The target is Hcp, the tube protein of the type VI secretion system, from Burkholderiales.

Target sequence: MAVSLILLEIAGVEGESTIAHFENQIVVDSFSWDVDAKLTREAVTTNMTAQLDAKAVSIKKRFDSASTTLRQMMTSDDPFTATLRVLDPASRGAPDADGMAKIDAMLEIKLEGCHIDKIDLSASDSGKTIALSEDVTISFTKQAGLTYRSYPKASKSRTSAAPAVIPANKGSEKK

The site lies largely on β-strands. Target residues Met106, Leu107, Leu146 and Tyr148 form a hydrophobic patch, with Asp36, Asp88, Asp104 and Arg158 supplying charges around it. The starting design is a 63-residue minibinder with two helices joined by a loop.

Starting sequence: SQRVENMLKTLETLIKFFEKLLKMVEEEPGGGEEREEEIENIQDMLRRLRRMYNRYEELRRRQ

Predicted starting complex, target first:
Amino acid sequence: MAVSLILLEIAGVEGESTIAHFENQIVVDSFSWDVDAKLTREAVTTNMTAQLDAKAVSIKKRFDSASTTLRQMMTSDDPFTATLRVLDPASRGAPDADGMAKIDAMLEIKLEGCHIDKIDLSASDSGKTIALSEDVTISFTKQAGLTYRSYPKASKSRTSAAPAVIPANKGSEKK
Amino acid sequence: SQRVENMLKTLETLIKFFEKLLKMVEEEPGGGEEREEEIENIQDMLRRLRRMYNRYEELRRRQ
Repeated sequence: MAVSLILLEIAGVEGESTIAHFENQIVVDSFSWDVDAKLTREAVTTNMTAQLDAKAVSIKKRFDSASTTLRQMMTSDDPFTATLRVLDPASRGAPDADGMAKIDAMLEIKLEGCHIDKIDLSASDSGKTIALSEDVTISFTKQAGLTYRSYPKASKSRTSAAPAVIPANKGSEKK
Repeated sequence: SQRVENMLKTLETLIKFFEKLLKMVEEEPGGGEEREEEIENIQDMLRRLRRMYNRYEELRRRQ
């Protein structure tokens, strides 16, 4: 059983999750996200409010059924939406008709206008097994949203504008 | 393992983010029930993140 309950959802990409209500999402071993909170001035009120300041997300995953599809997507100019979820198995909603309660996603990171910037494949040999893992870097050009949910309370969200255009994408402007 | 170390770093980053966000929200002008509810939600999120951090730290110790 995996140490982490982290899932990545991308439409049209089938991963190996068997978790009820999250079937076929990509199983993620860990992620890193350069994210900060900052104060910004509201134009109308001039009040300072807290906002998200976020960069690309990097995930670590095992090589799995999604790996080929993600590589095919690297050659596409079409942006996609990626939703990264951290599940909390201690918090569940009411069971559905099949008696399977939905695990609460305590944290959701929704990246809009995404491109896959890099996939690094690596192999490790512990002397007993060979593990294939990959690091996937996902940038966004539209928006990042962070939704945090504290069951049974209502969720809250903060958003970040996209960072400046990444120069390495100059050759992909054929849209 | 490297997996556990990566998660500990990520959880630390998220905890620091929410601690900073909480301070900023507490200092926003105005008030009322909606702000108090957001403060409680952030505090709950911090408790859940710290719990998860402790579970991963325990896993690190067993390795």

All structures and binding effects described here are computed, not measured. Each round mutates the best binder so far, called the reference, and is compared with it.

## Round 1

Per the model, E38L probably lowers affinity. In helix 2, binder Glu38 hydrogen-bonds to target Tyr148, lies against Lys156 and forms a salt bridge with Arg158. Leucine cannot make these polar interactions and finds no lasting partner. The binder shifts, and its Phe18 loses contact with target Tyr148.

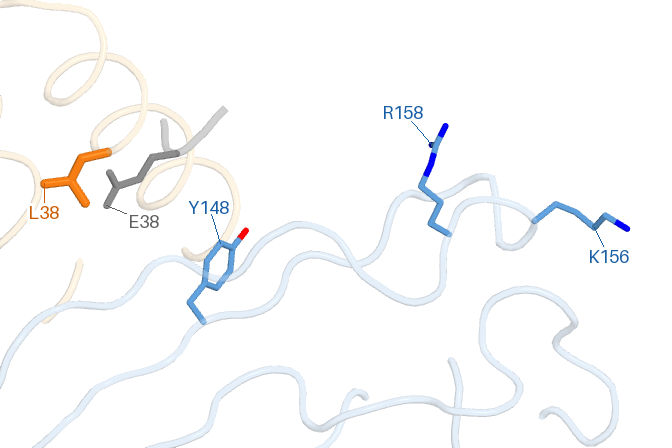
E38L near target Tyr148, Lys156 and Arg158, with the old side chain gray, the new one orange and target residues blue. Dashes in these pictures mark polar contacts in a single prediction; a bond that most other predictions lack is treated as absent in the text.

## Round 2

Summary for L21Q: a predicted setback. Leu21 of helix 1 rests on target Tyr148, whereas glutamine meets target Leu39 as the binder shifts. A polar amide probably suits the aromatic surface less well than leucine does.

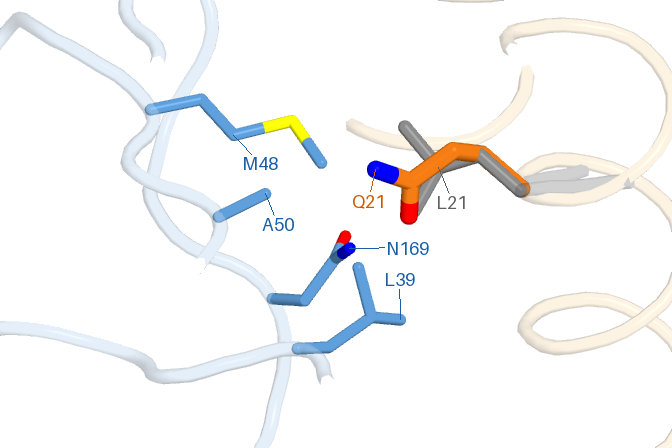
L21Q with target Leu39, Met48, Ala50 and Asn169, the old binder superposed on the new pose.

## Round 3

With L21W + M45Y + L49W + Y56S in place, predicted binding is much weaker, with no reliable binding mode. Binder Leu21, Met45 and Leu49 cover target Met106 and Tyr148 between them, while Tyr56 contacts target Val3 and Ser4. Three larger rings may crowd the patch, and serine offers less surface, but their effects cannot be separated.

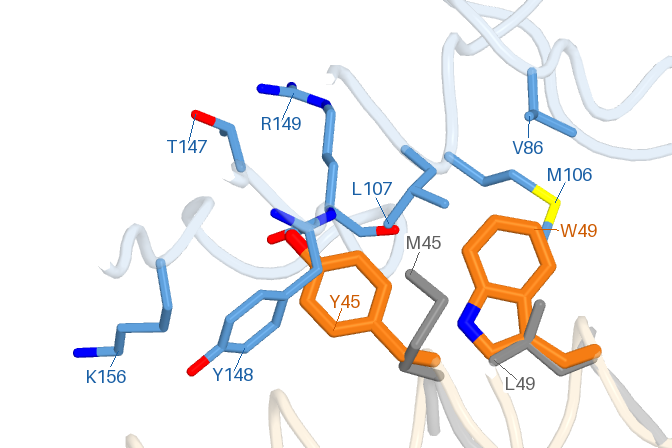
M45Y and L49W superposed on the earlier pose, near target Met106, Leu107 and Tyr148.

## Round 4

Mutant F18Y shows sharply diminished binding in the model and cannot be placed with confidence. Phe18 of helix 1 sits against target Leu107, Leu146 and Tyr148. Tyrosine adds only a hydroxyl, which may lack room or a hydrogen-bond partner in these nonpolar surroundings.

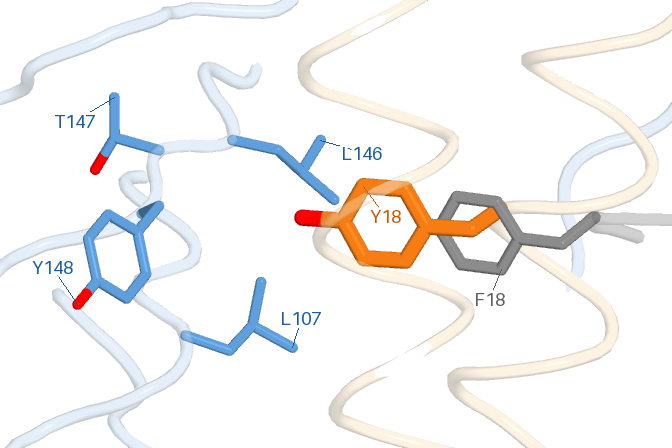
F18Y beside target Leu107, Leu146 and Tyr148.

## Round 5

R48N is predicted to be far weaker than the reference, with an uncertain pose. Arg48 of helix 2 forms salt bridges with target Asp88 and Asp104, lies against Met106 and hydrogen-bonds to the Arg149 backbone. Short, neutral asparagine probably cannot replace this network.

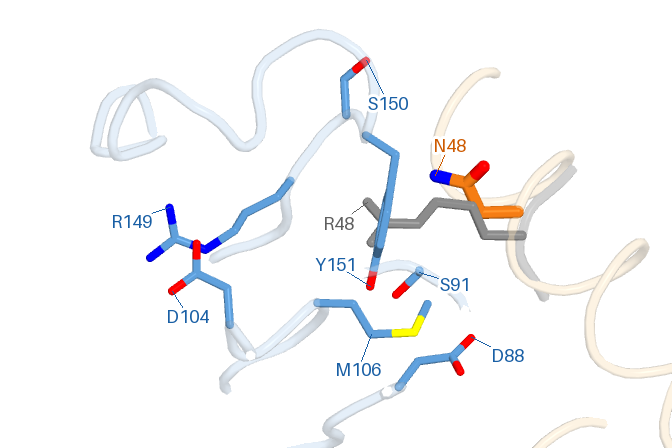
R48N with target Asp88, Asp104, Met106 and Arg149.

## Round 6

Against the target, R3Y + D44H + R48H + L49V is expected to make a much worse binder, and no dependable pose emerges. The replaced residues provide a salt bridge to target Asp29 (Arg3), a hydrogen bond to target Ser150 (Asp44), the network just described (Arg48) and packing on target Met106 (Leu49). Losing Arg48 could suffice, given round 5, but histidine is not tested alone.

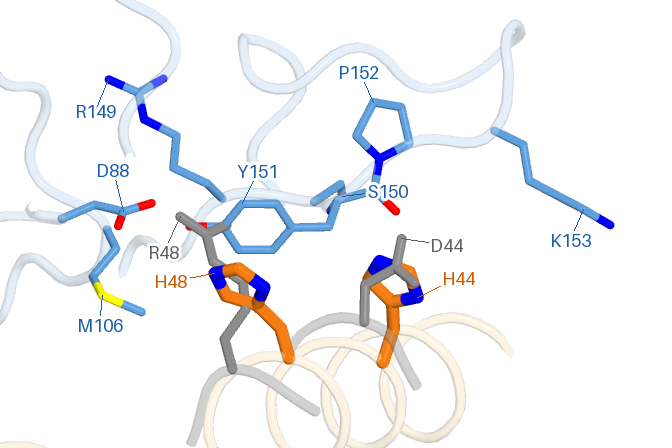
R48H and D44H near target Asp88, Met106 and Ser150.

## Round 7

Per the model, N6F probably lowers affinity substantially, leaving the binder's placement unresolved. Asn6, early in helix 1, lies against target Lys60. A bulky nonpolar ring may fit poorly at this polar spot, although that contact hardly explains so large a loss.

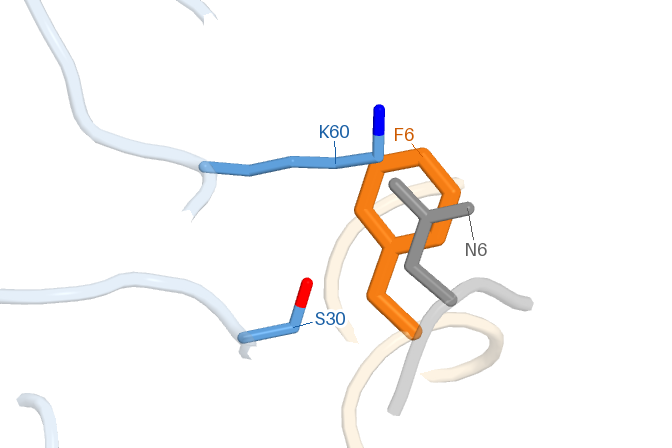
N6F beside target Ser30 and Lys60.

## Round 8

Summary for M45T: a large predicted setback, without a credible pose. Met45 of helix 2 spans target Met106 and Tyr148. Threonine is shorter, more polar and less favorable in a helix, so it probably leaves this surface poorly covered.

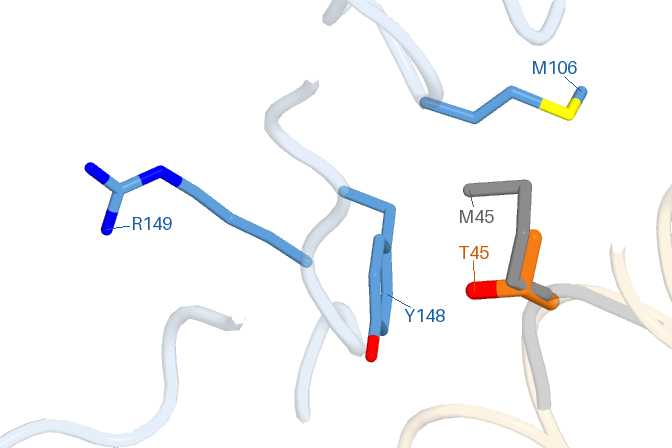
M45T with target Met106, Tyr148 and Arg149.

## Round 9

With K20R in place, modelled binding is about the same as for the reference. Lys20 of helix 1 forms a salt bridge with target Asp36 and a hydrogen bond to the Ala37 backbone. Arginine keeps that hydrogen bond, adds another to the target Val35 backbone and lies against Asp36 and Leu39, but loses the salt bridge. These changes appear to cancel, and Lys20 is retained.

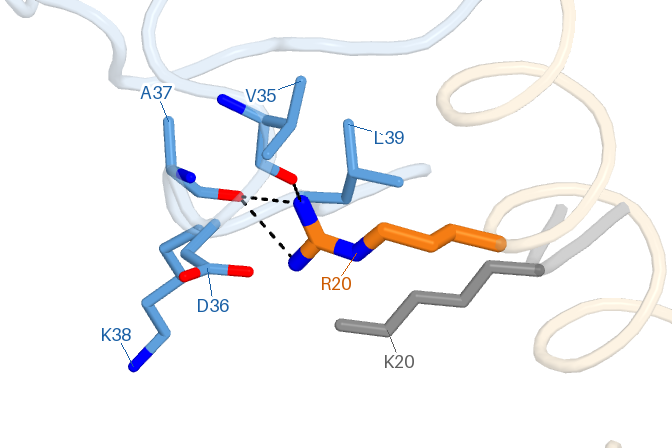
K20R alongside target Val35 through Leu39.

## Round 10

Mutant E38D + N41S + M45R + R55N has greatly diminished predicted binding and no well-defined pose. Shortening binder Glu38 and Asn41 may disturb their hydrogen bonds to target Tyr148 and the Ala154 backbone, respectively, while binder Arg55 only grazes target Asp88. M45R brings charge onto the hydrophobic patch, a plausible but unproven cause.

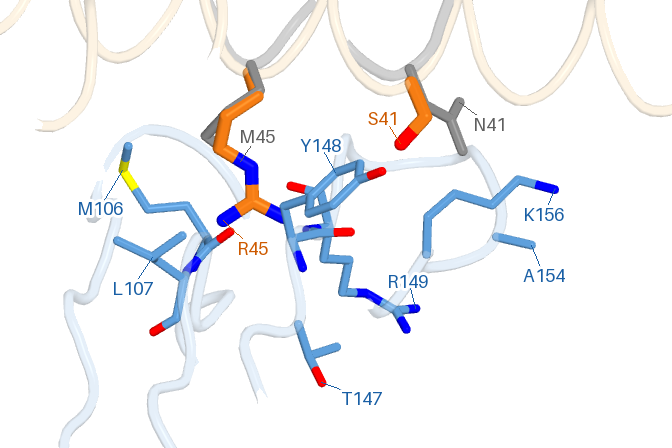
M45R and N41S superposed on the earlier pose, near target Met106, Tyr148, Ala154 and Lys156.

## Round 11

M45F is predicted to be far stronger than the reference. Phenylalanine keeps methionine's contacts with target Met106 and Tyr148 and extends to Leu107, Arg149 and Ser150. Its broad, rigid ring probably fills the space more completely without introducing a polar group. The M45F design becomes the reference.

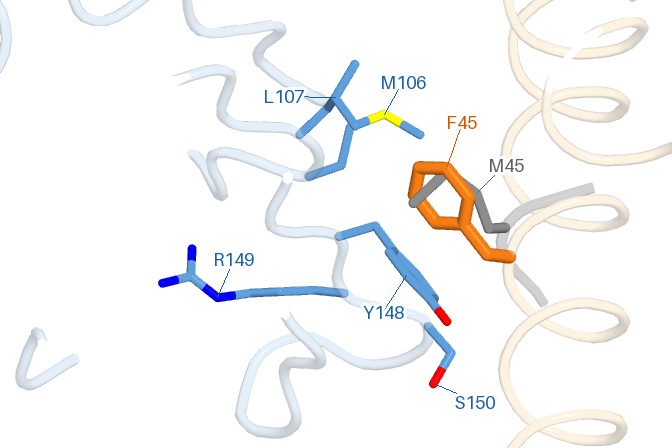
M45F among target Met106, Leu107, Tyr148, Arg149 and Ser150.

## Round 12

Against the target, P29V + N41S + D44E + Y56H makes for a better binder in the model. In the loop, Val29 keeps proline's packing on target Met48 and adds a backbone-to-backbone hydrogen bond with it, perhaps because valine has the amide hydrogen that proline lacks. Binder Ser41 hydrogen-bonds through the backbone to target Ser150, whereas Asn41 rests on target Lys156. Binder Glu44, like Asp44 in the reference, only brushes target Ser150.

Binder Tyr56 has little target contact in the reference, but His56 lies against target Val3 and Ser4 and hydrogen-bonds to the Ser4 backbone. No single mutation can be credited, and all four pass into the new reference.

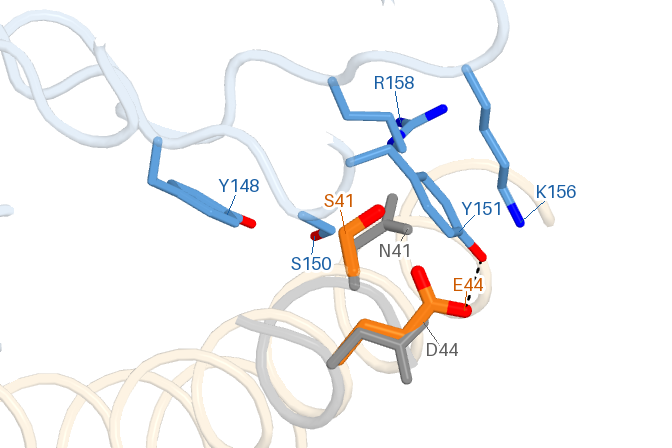
N41S and D44E near target Tyr148, Ser150, Tyr151 and Lys156.

## Round 13

Per the model, Q2E + F18Y + S41N + H56F probably lowers affinity severely, and no trustworthy pose remains. Binder Gln2 has no persistent partner, but Ser41 and His56 hydrogen-bond to target Ser150 and Ser4, respectively. F18Y again brings a hydroxyl to the hydrophobic patch and, judging from round 4, may account for the loss.

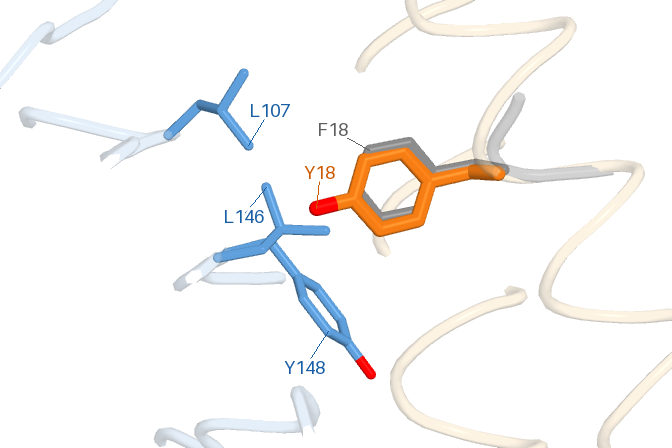
F18Y superposed on the earlier pose, with target Leu107, Leu146 and Tyr148.

## Round 14

Summary for F18Y + E44N + F45K + H56F: a major predicted setback, with the pose undetermined. Both phenylalanines on target Leu107 and Tyr148 are replaced, one by a charged residue, which probably spoils the nonpolar packing. The effects of changing the marginal binder Glu44, or of losing His56's hydrogen-bonding ring, cannot be isolated.

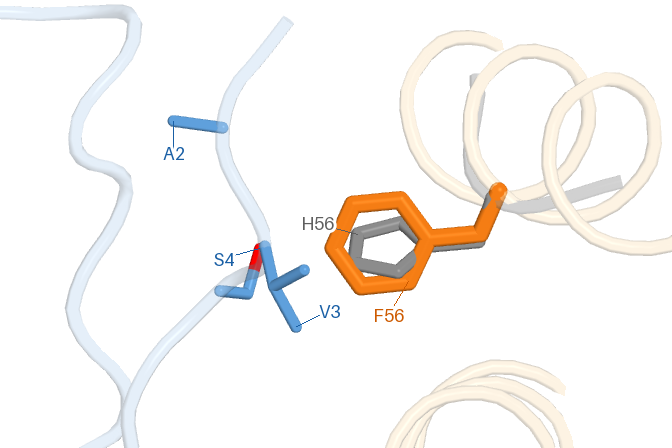
H56F superposed on the earlier pose, beside target Ala2, Val3 and Ser4.

## Round 15

With E28H + E44N + F45N + L49F in place, expected binding is far weaker and the complex is poorly defined. Binder Glu28 lies along target Met48 to Ala50 and hydrogen-bonds to the Ala50 backbone, while binder Leu49 rests on target Met106. Exchanging Phe45 for a small polar amide is a likely contributor, though the other mutations may add to the loss.

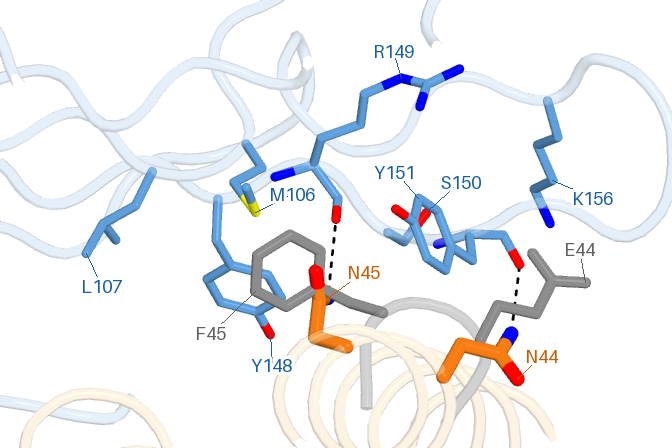
F45N and E44N near target Met106, Leu107, Tyr148 and Ser150.

## Round 16

Mutant F17S + E38T + F45D + E58Y shows strongly diminished computed binding, without a convincing pose. Phe17 of helix 1 covers target Val35, Asp36, Ala37, Leu52 and Leu146. Replacing it and Phe45 with small polar residues probably strips much of the nonpolar interface. Binder Glu38 now only skims target Tyr148 and Arg158, and binder Glu58 touches target Met1.

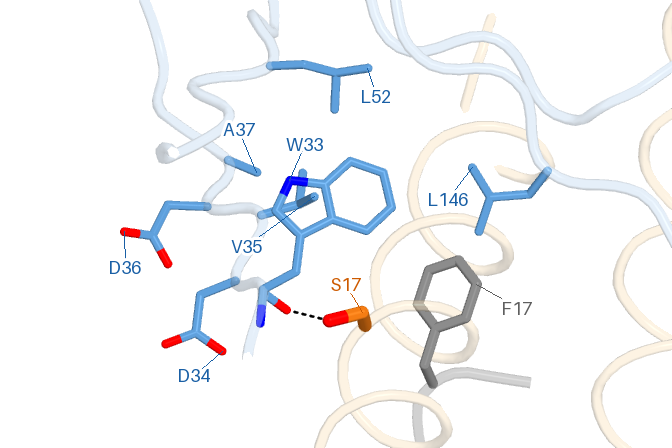
F17S with target Val35, Asp36, Ala37, Leu52 and Leu146.

## Round 17

R3E + M7Q + V29P + F45K is predicted to be much weaker than the reference, with no clear binding mode. Binder Arg3 contacts target Val3, and binder Met7 contacts target Ser4 and Ile6. Proline at 29 cannot donate a backbone hydrogen bond, and lysine at 45 again puts charge on the patch. Any of these changes could contribute.

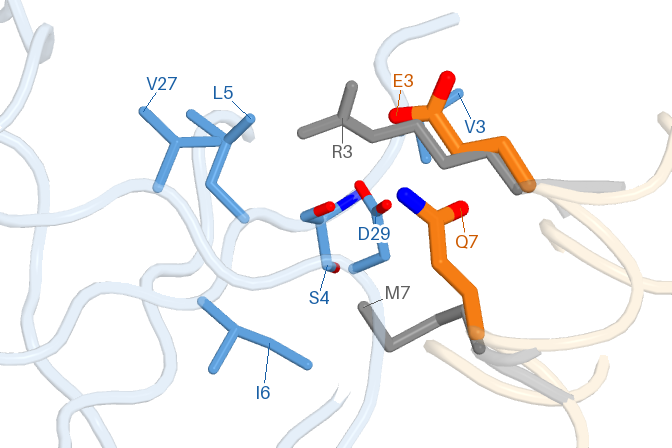
M7Q and R3E superposed on the earlier pose, near target Val3, Ser4, Ile6 and Asp29.

## Round 18

Against the target, E37D makes for a far worse binder in the prediction. Glu37 of helix 2 has no stable target contact, and aspartate merely grazes target Lys156. Elsewhere, binder Phe17 loses target Val35 and Asp36, and binder Lys20 loses its salt bridge, although binder Asn6, Met7 and Thr10 gain contacts. Aspartate's lower helix propensity may matter, but local contacts do not explain the result.

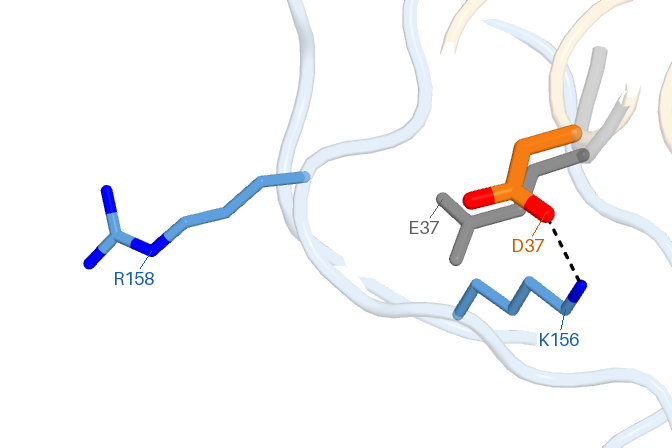
E37D near target Lys156 and Arg158.

## Round 19

Per the model, V29M + E34Y + E37W + R55G probably lowers affinity greatly, with no secure placement. Binder Val29 engages target Met48, and binder Arg55 now forms a salt bridge with target Asp88, while Glu34 and Glu37 lack steady partners. Glycine removes that bridge and may loosen helix 2, but individual effects are unresolved.

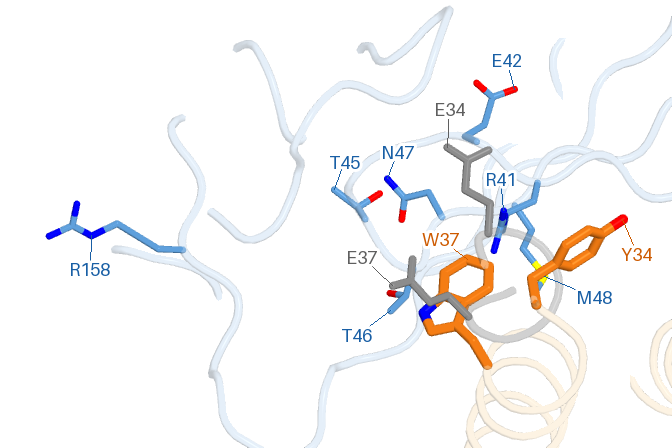
E37W and E34Y near target Arg41, Glu42, Asn47, Met48 and Arg158.

## What the predictions favor

The best design comes from round 12 and carries P29V + N41S + D44E + M45F + Y56H. It is predicted to bind far better than the starting design, with a confidently modelled interface.

Final sequence: SQRVENMLKTLETLIKFFEKLLKMVEEEVGGGEEREEEIESIQEFLRRLRRMYNRHEELRRRQ

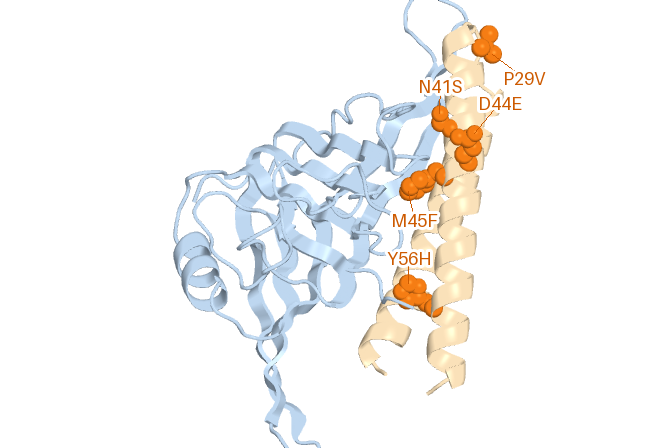
The final complex, with the target pale blue, the binder pale orange and side chains that differ from the start as orange spheres.

The predictions favor close nonpolar packing on target Met106, Leu107, Leu146 and Tyr148. Binder Phe17, Phe18 and Phe45 provide it, supported by Leu14, Ile42, Leu49 and Met52. Phenylalanine at 45 is the only individually demonstrated gain, and leucine is preferred over glutamine at 21.

Around this core, the model favors a long cationic side chain at binder position 48 to reach target Asp88 and Asp104. Lysine and arginine serve equally at 20, and glutamate does better than leucine at 38. Val29, Ser41, Glu44 and His56 are supported only as a group, which adds hydrogen bonds at the margins of the site.

The predictions argue against a ring hydroxyl at binder position 18, small or polar residues at 45, shortening Arg48, phenylalanine at 6 and aspartate at 37, even though that last position makes no steady contact with the target in the best design.